# Side-chain preferences at a nanobody interface with a Hallella signal peptidase

The target is a signal peptidase from Hallella, possibly a single domain of it: MVAVHAFAFAVCTLPTGFGNEYHKGDRVVVNKLVRDSFRRGDLVLYYPDWRVTSRYADSPMNIGRIEAIPGDTIRLGKDRFRIPLRCCHKCRCMDCKLYLVNTGQGQTLVHLHQIVGKAYRLTP

The starting binder is a 116-residue nanobody: QVQLQESGGGLVQAGGSLRLSCAASGNIESFEFVGWYRQAPGKEREFVAGILVDVTYYADSVKGRFTISRDNAKNTVYLQMNSLKPEDTAVYYCAAYNFLRGTQYWGQGTQVTVSS

Predicted structure:
């Protein structure tokens, strides 16, 4: 993923499509000041490594689409699990949240602290 | 590829305790889900306990009696079973799931028998 970063935002090129709304190669602006309250369908820039905190430029980043939020039920094989409203086991945050994110190639679970910001499609 | 090997099953009297272990051949930390399922004779395999990332889940029938944990340094998942009942008798299976691949891996199972 090719990205240009600045203090409050970044510009990224999508490495893959997401539904009919976003296509591979689309340019998006990431607002790094959006730090919480993410919804289903939001594009987010995040660190795949949950150990990374928010100031690193050297760690790999990815972009994905939120498919499930706290309180939603998700599938795991034949089973279903509700995402808890809070999860603070590893991240020591008072209000840590867990999101299911579509990576374009599959899914992953992402803690709130891993999210750099919300991405918006650039319009001509 | 990940291979899972359960151990620690056996015969125990009601009210007793057992600790199951599941050793993984690959990096178990890389799986978003690890957990335990069980299958009693004539019944379908059912969920017992799991860790989804860093959140634990338990079936209602074992809540308060069983505790799941993992030791990433030893690449092992544990199930501590306390206050065992005859209805806990089953083959217990370790499982791991990778969301990116959509793949679930299973161990071979270990027998737990609880006598009254």
């Amino acid at each position: 993923m090719v990205a240009v970063h600045a203090f409050a935002f970044a510009v990224c090129t999508l490495p893959t499509g997401f539904g009919n709304e976003y296509h591979k190669g689309d340019r998006v602006v990431v607002n790094k000041l959006v730090r919480d309250s993410f919804r289903r369908g939001d594009l987010v820039l995040y660190y795949p490594d949950w150990r990374v905190t928010s100031r690193y430029a050297d760690s790999p980043m990815n972009i994905g689409r939120i498919e499930a939020i706290p309180g939603d039920t998700i599938r795991l094989g034949k089973d279903r699990f509700r995402i808890p409203l809070r999860c603070c086991h590893k991240c020591r945050c008072m209000d840590c949240k867990l999101y299911l994110v579509n990576t374009g190639q599959g899914q992953t679970l992402v803690h709130l602290h891993q999210i750099v910001g919300k991405a918006y499609r650039l319009t001509p | 590829q990940v291979q899972l090997q359960e151990s620690g099953g056996g015969l125990v009297q009601a009210g007793g305790s057992l600790r199951l272990s599941c050793a993984a051949s690959g990096n178990i930390e890389s799986f978003e889900f690890v957990g335990w399922y069980r299958q009693a004779p004539g019944k379908e395999r059912e969920f017992v306990a799991g860790i989804l990332v860093d959140v634990t889940y338990y079936a209602d029938s074992v809540k308060g009696r069983f505790t799941i944990s993992r030791d990433n340094a030893k690449n092992t998942v544990y199930l501590q079973m306390n206050s065992l009942k005859p209805e806990d008798t089953a083959v217990y299976y370790c499982a791991a799931y990778n969301f990116l691949r959509g793949t679930q891996y299973w161990g071979q199972g270990t027998q737990v028998t609880v006598s009254s």

The site centres on the target's strand residues I74, L76, F81, L98, L100 and L109, a hydrophobic surface bordered by polar groups such as R51, D79, Q107 and T108. The nanobody meets it with all three CDR loops and with framework residues Y37 and F47. Numbering is sequential along each chain and follows no antibody scheme.

All structures and binding changes described here are computational predictions, not measurements. Each candidate carries mutations in the binder and is compared with its parent, the best design up to that point.

## CDR2 and CDR3 along the target's strands

The predicted effect of Y57W with L100N on binding is strongly negative. In the parent, Y57 of CDR2 lies against target F81 and hydrogen-bonds to the backbone of R82, while the binder's L100, in CDR3, touches target G106 and pairs backbones with Q107. The candidate cannot be placed reliably, so neither mutation can be singled out, although tryptophan is bulkier than tyrosine and lacks its hydroxyl.

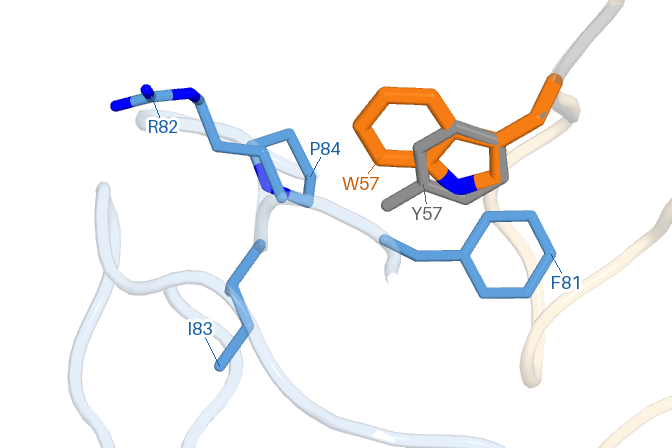
Y57W laid onto the parent's pose near F81 and R82, with the old side chain gray, the new one orange and target residues blue. Here and below, any dashes link polar atoms that lie close in one sampled model; the text goes by what most predictions agree on, which may be fewer bonds.

Computed affinity following V53A and L100Y is essentially unchanged. In CDR2, alanine keeps valine's contact with target L98 but loses L109. The tyrosine touches G106 and rests against Q105, to which it hydrogen-bonds, but the backbone bond to Q107 disappears. Gains and losses may cancel, and the starting design remains the parent.

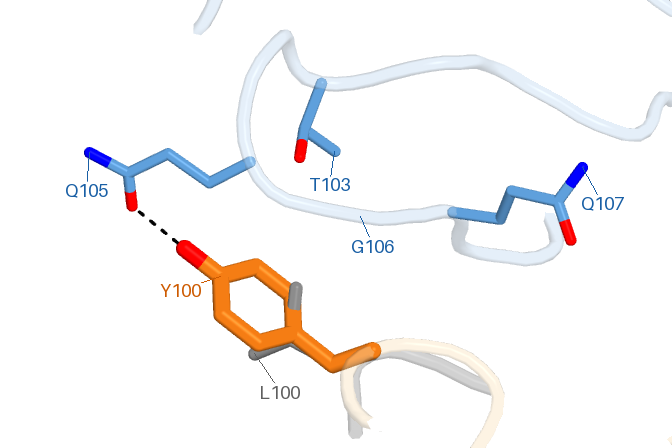
L100Y beside target Q105, G106 and Q107.

The variant with V53A and R101D is predicted to rise above the parent in affinity. Here A53 reaches both target L98 and L109, and CDR3 position 101 has no lasting contact as either residue. Nearby, the binder's F99 gains a backbone hydrogen bond with target Q107, while its L100 leaves G106. The charge reversal may act through the shape of the loop, but neither mutation is tested alone. Both are carried forward.

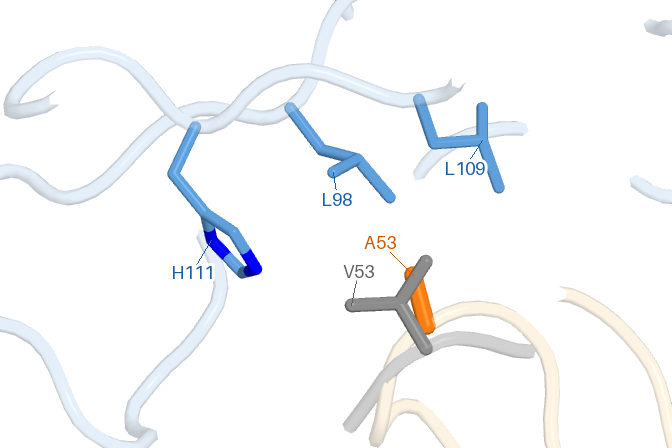
V53A beside target L98, L109 and H111.

The modelled effect of N98Y on binding is negative. Neither side chain at this CDR3 position engages the target steadily, yet the neighbouring F99 loses its backbone bond to target Q107 and its contact with L109. The larger ring probably disturbs how the loop presents F99.

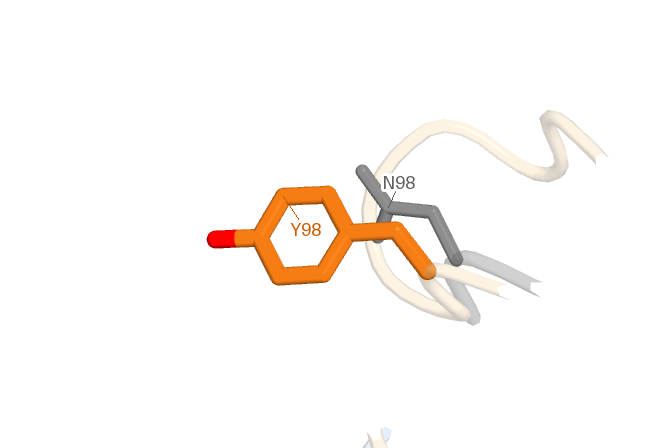
N98Y, with no target residue close enough to be drawn.

Predicted affinity following A53G and Y57E is far lower, and the complex has no dependable arrangement. Glycine removes the methyl group that met target L98 and L109, and glutamate puts a charge where a ring lay against F81. Either loss of nonpolar surface could be responsible.

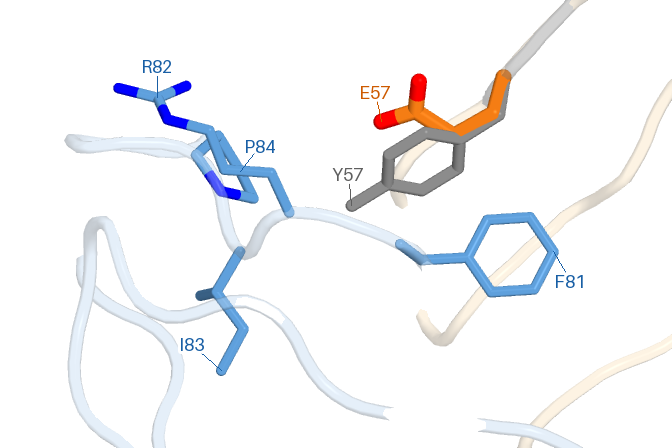
Y57E laid onto the parent's pose near target F81 and R82.

The variant with A53T and Y57W is expected to sink far below the parent in affinity, again without a trustworthy pose. Threonine brings a hydroxyl toward the target's leucines, and tryptophan replaces the tyrosine that bonded to R82. Y57W has now fared badly with different partners, which casts suspicion on it without isolating it.

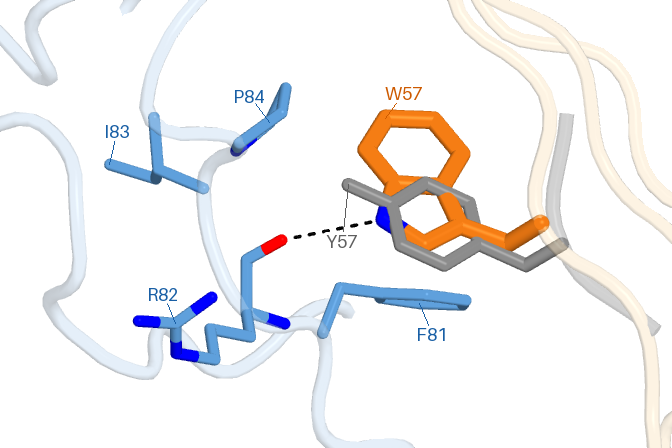
Y57W beside target F81, R82, I83 and P84.

The computed effect of L52F with Y57D is strongly negative, leaving the binding mode unresolved. L52 of CDR2 rests on target L109, where a phenyl ring may be too large. Aspartate is short and charged, a poor substitute for the ring against F81. Their contributions cannot be separated.

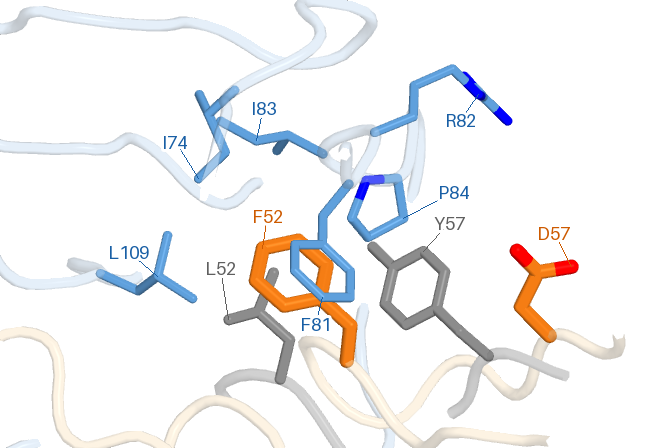
L52F and Y57D near target I74, F81, R82 and L109.

Modelled affinity following D54G and F99T is far lower, and no credible pose emerges. In the parent, D54 of CDR2 forms a salt bridge with target K90 and a backbone hydrogen bond to H89. F99 sits among target I74, L76, L100, Q107 and L109. Glycine cannot form the salt bridge, and threonine is probably too small and polar to fill the space around F99.

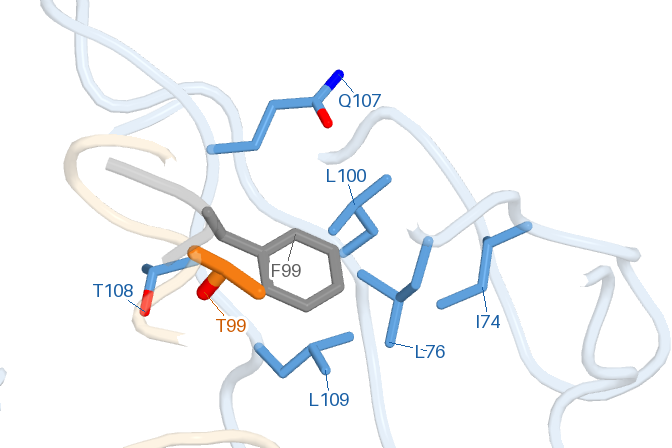
F99T among target I74, L76, L100, Q107 and L109.

The variant with D54I and Y57V is predicted to fall far short of the parent's affinity, and its placement is uncertain. Isoleucine has no charge to offer target K90. Valine, though nonpolar, has neither tyrosine's broad face for F81 nor a hydroxyl for the R82 backbone. Either change could contribute.

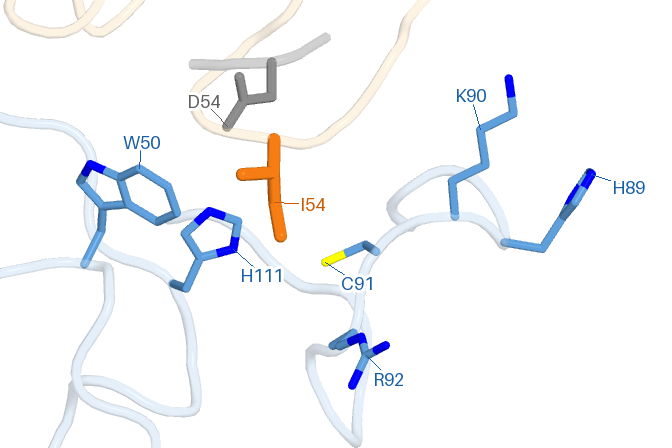
D54I near target W50, H89, K90 and H111.

The predicted effect of D54W with L100I is negative. Tryptophan exchanges the polar contacts with target H89 and K90 for packing against W50 and H111. Isoleucine, like the leucine before it, only grazes Q105, G106 and Q107. The visible change is therefore at position 54, where bulk seems not to repay the lost polar contacts, though L100I may share in the decline.

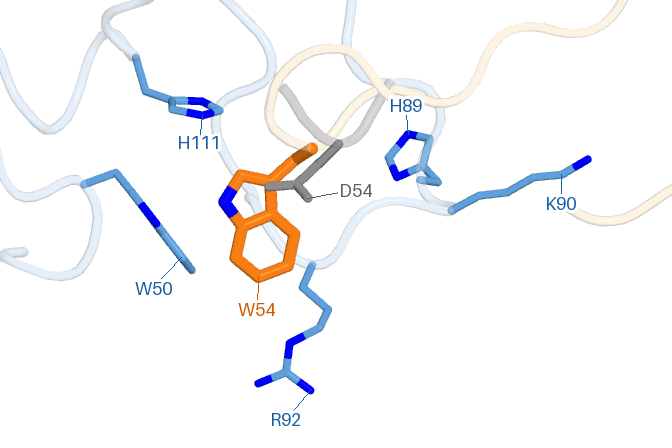
D54W near target W50, H89, K90 and H111.

## The aromatic residues and their neighbours

Computed affinity following Y97F is far lower. This CDR3 ring stays against target L76 without its hydroxyl, but F99 loses its backbone bond to Q107. The hydroxyl has no evident partner on the target, so it may instead support the loop's conformation. The contacts do not fully explain so large a drop.

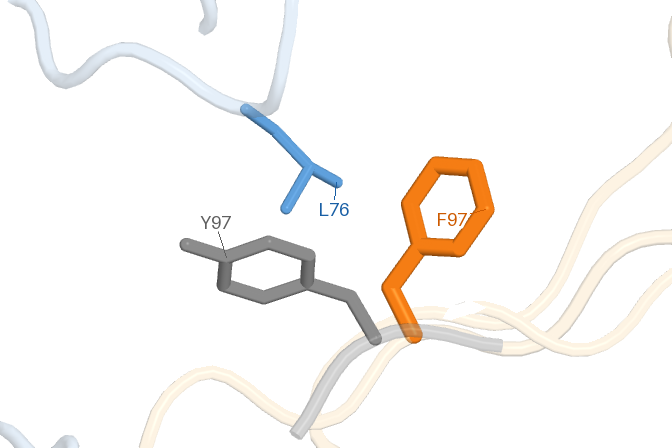
Y97F beside target L76.

The Y57H variant's affinity is expected to sink far below the parent's. Histidine still lies against target F81, but the hydrogen bond to the R82 backbone is gone. This mutation isolates position 57 and suggests that a ring alone is insufficient: tyrosine also places a donor far enough out to reach the backbone.

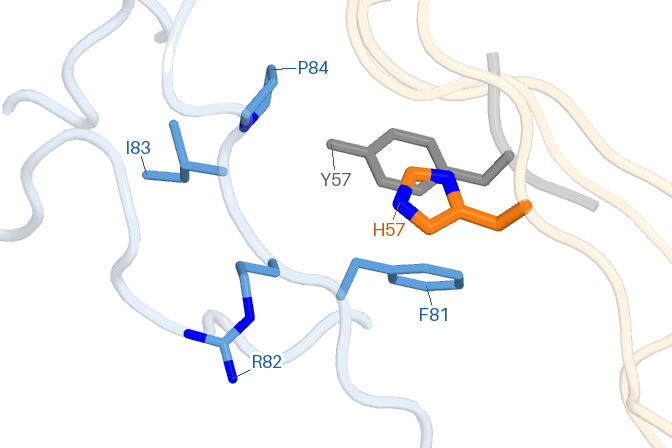
Y57H beside target F81, R82, I83 and P84.

The modelled effect of Y57F with F99D is strongly negative, with no reliable placement of the binder. Phenylalanine lacks the hydroxyl that bonded to target R82, and aspartate would bring a charge among I74, L76 and L109, which is usually costly. The pairing prevents a clean test of the hydroxyl.

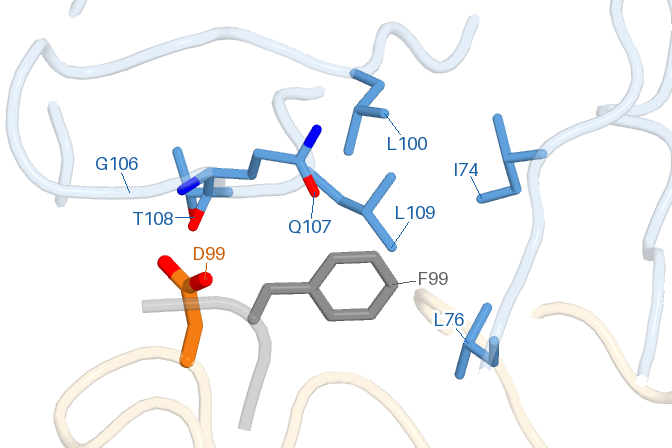
F99D laid onto the parent's pose among target I74, L76, L100 and L109.

Predicted affinity following D54T and T56I is higher. T54 gives up aspartate's contacts with target H89 and K90, instead hydrogen-bonding to the backbone of D95 and resting against H111. The salt bridge is thus dispensable here, and a small polar residue may suit the position better than tryptophan did. Position 56, also in CDR2, has no persistent contact before or after, but an indirect contribution remains possible. Both mutations pass to the new parent.

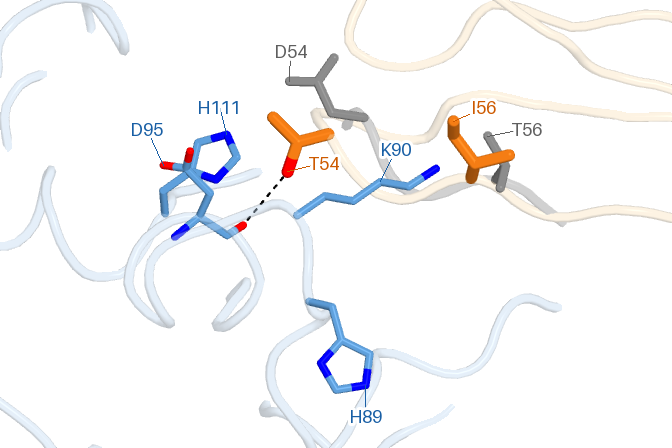
D54T and T56I with target H89, K90, D95 and H111.

The F99S variant's affinity is predicted to drop far below the parent's. The ring's contacts with target L76, L100, Q107 and L109 vanish along with the backbone bond to Q107, leaving serine with a backbone hydrogen bond to T108. The whole binder shifts: E32 and A53 lose their respective bond and contact with target L109, and T54 leaves D95. New contacts from E29 to target K90 and from T54 to H89 do not compensate. F99 appears to anchor the pose.

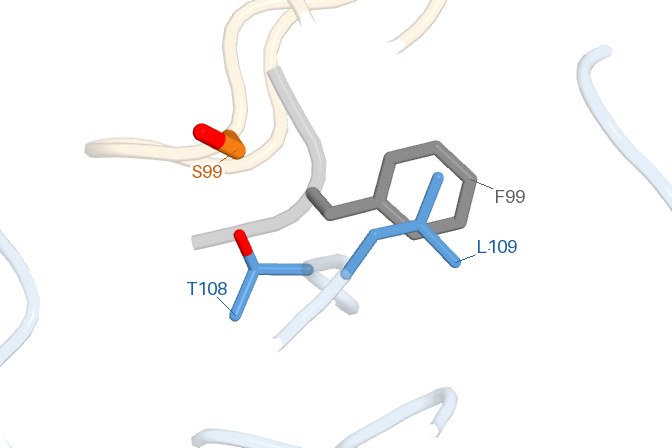
F99S near target T108 and L109, with the old binder laid onto the new pose.

The computed effect of Y57K is strongly negative, and the complex cannot be modelled with confidence. The parent's tyrosine lies against both target F81 and R82 and bonds to the latter's backbone. Lysine can donate hydrogen bonds, but it is flexible and would bring positive charge near an arginine. As with histidine, a donor seems inadequate without tyrosine's geometry.

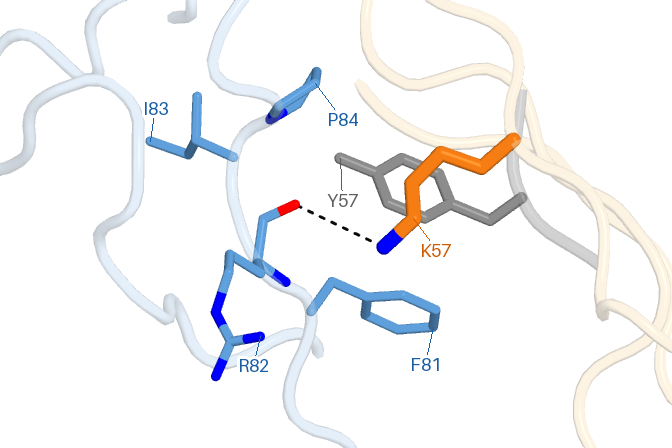
Y57K beside target F81, R82, I83 and P84.

## CDR1 and the adjoining surface

Modelled affinity following E32Q is higher. Glutamine keeps the glutamate's contacts, resting against target T108 and L109 and hydrogen-bonding to T108 and the L109 backbone. The contacts therefore do not explain the gain. A neutral amide may cost less to shield from water than a carboxylate, and it can donate as well as accept hydrogen bonds. E32Q is carried forward.

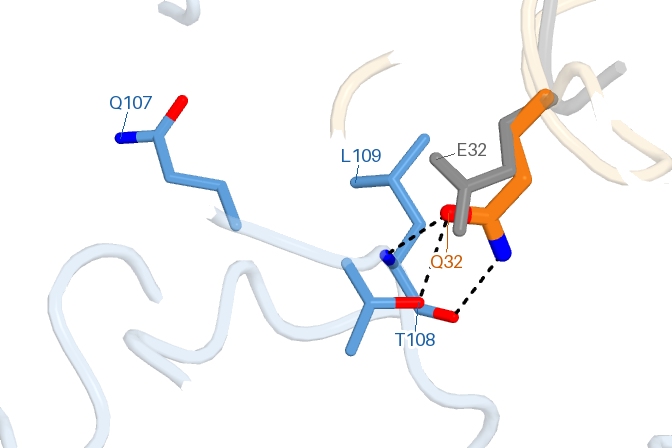
E32Q beside target Q107, T108 and L109.

The variant with F33I and L52I is expected to sink far below the parent in affinity, and it finds no convincing pose. F33 of CDR1 spans target L76 and F81, while L52 meets L109. Both replacements are hydrophobic, so shape probably matters: isoleucine lacks the flat ring and branches closer to the backbone than leucine. Which mutation costs more is unknown.

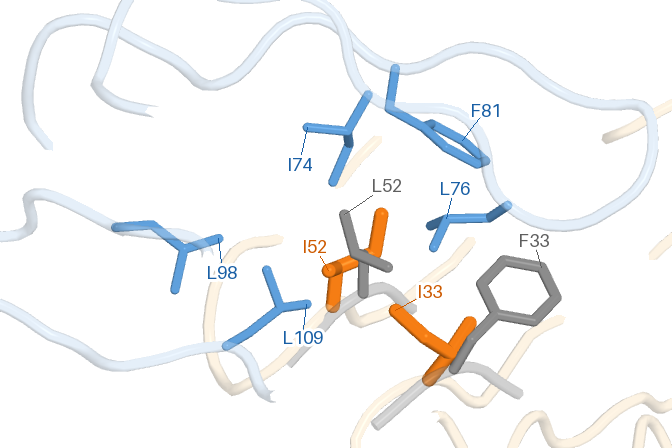
L52I and F33I near target L76, F81, L98 and L109.

The predicted effect of E29G is about neutral. This CDR1 position loses its salt bridge with target R51, while framework E44 gains one with target K78. The new pair may offset the old, or such peripheral pairs may count for little. The parent is retained.

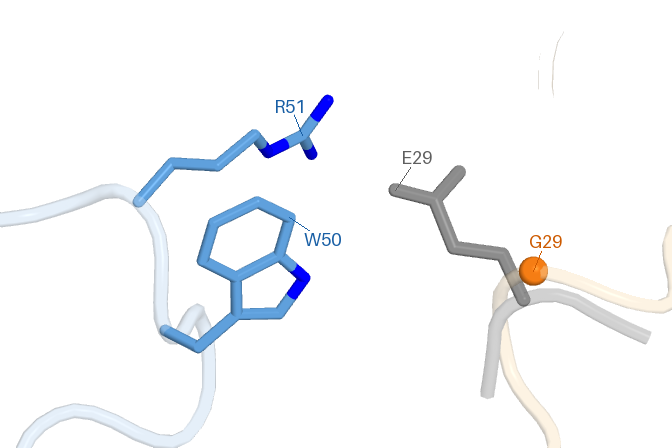
E29G near target W50 and R51.

## What the target asks of a binder

The best design carries E32Q, V53A, D54T, T56I and R101D. It has a confidently modelled interface and is predicted to bind far better than the starting nanobody.

Its sequence is: QVQLQESGGGLVQAGGSLRLSCAASGNIESFQFVGWYRQAPGKEREFVAGILATVIYYADSVKGRFTISRDNAKNTVYLQMNSLKPEDTAVYYCAAYNFLDGTQYWGQGTQVTVSS

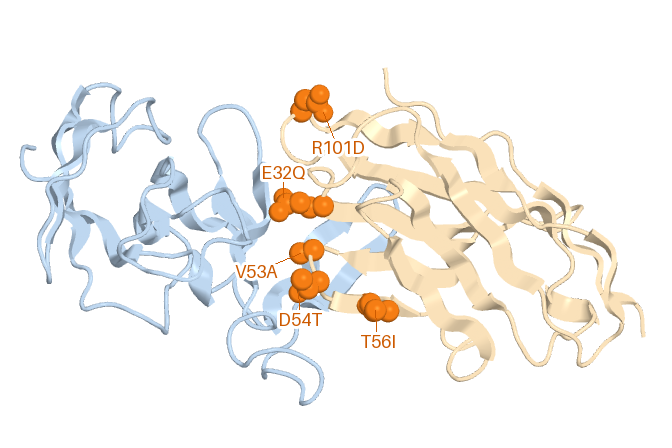
The final complex, with the target pale blue, the binder pale orange and side chains that differ from the start as orange spheres.

The predictions favor aromatic side chains against the target's hydrophobic strands. Binder position 99 calls for phenylalanine among target I74, L76, L100 and L109, with its backbone bonded to Q107. Position 57 calls for tyrosine, which both covers F81 and reaches the R82 backbone. Tyrosine is also preferred at 97, with asparagine at 98, apparently to hold CDR3 in shape. F33 and L52 are best retained, although they were changed only in pairs. Framework Y37 and F47, against target D79 and F81, remain untested.

Around this core, the predictions favor neutral glutamine at 32, facing target T108 and L109. They also favor alanine at 53 with aspartate at 101, and threonine at 54 with isoleucine at 56, each supported only as a pair. Binder positions 29 and 100 appear more tolerant. The changes to avoid are small polar or charged residues at 99, replacement of either tyrosine at 57 or 97, a bulky ring at 98 and probably at 54, and anything that breaks the backbone pairing of F99 with target Q107.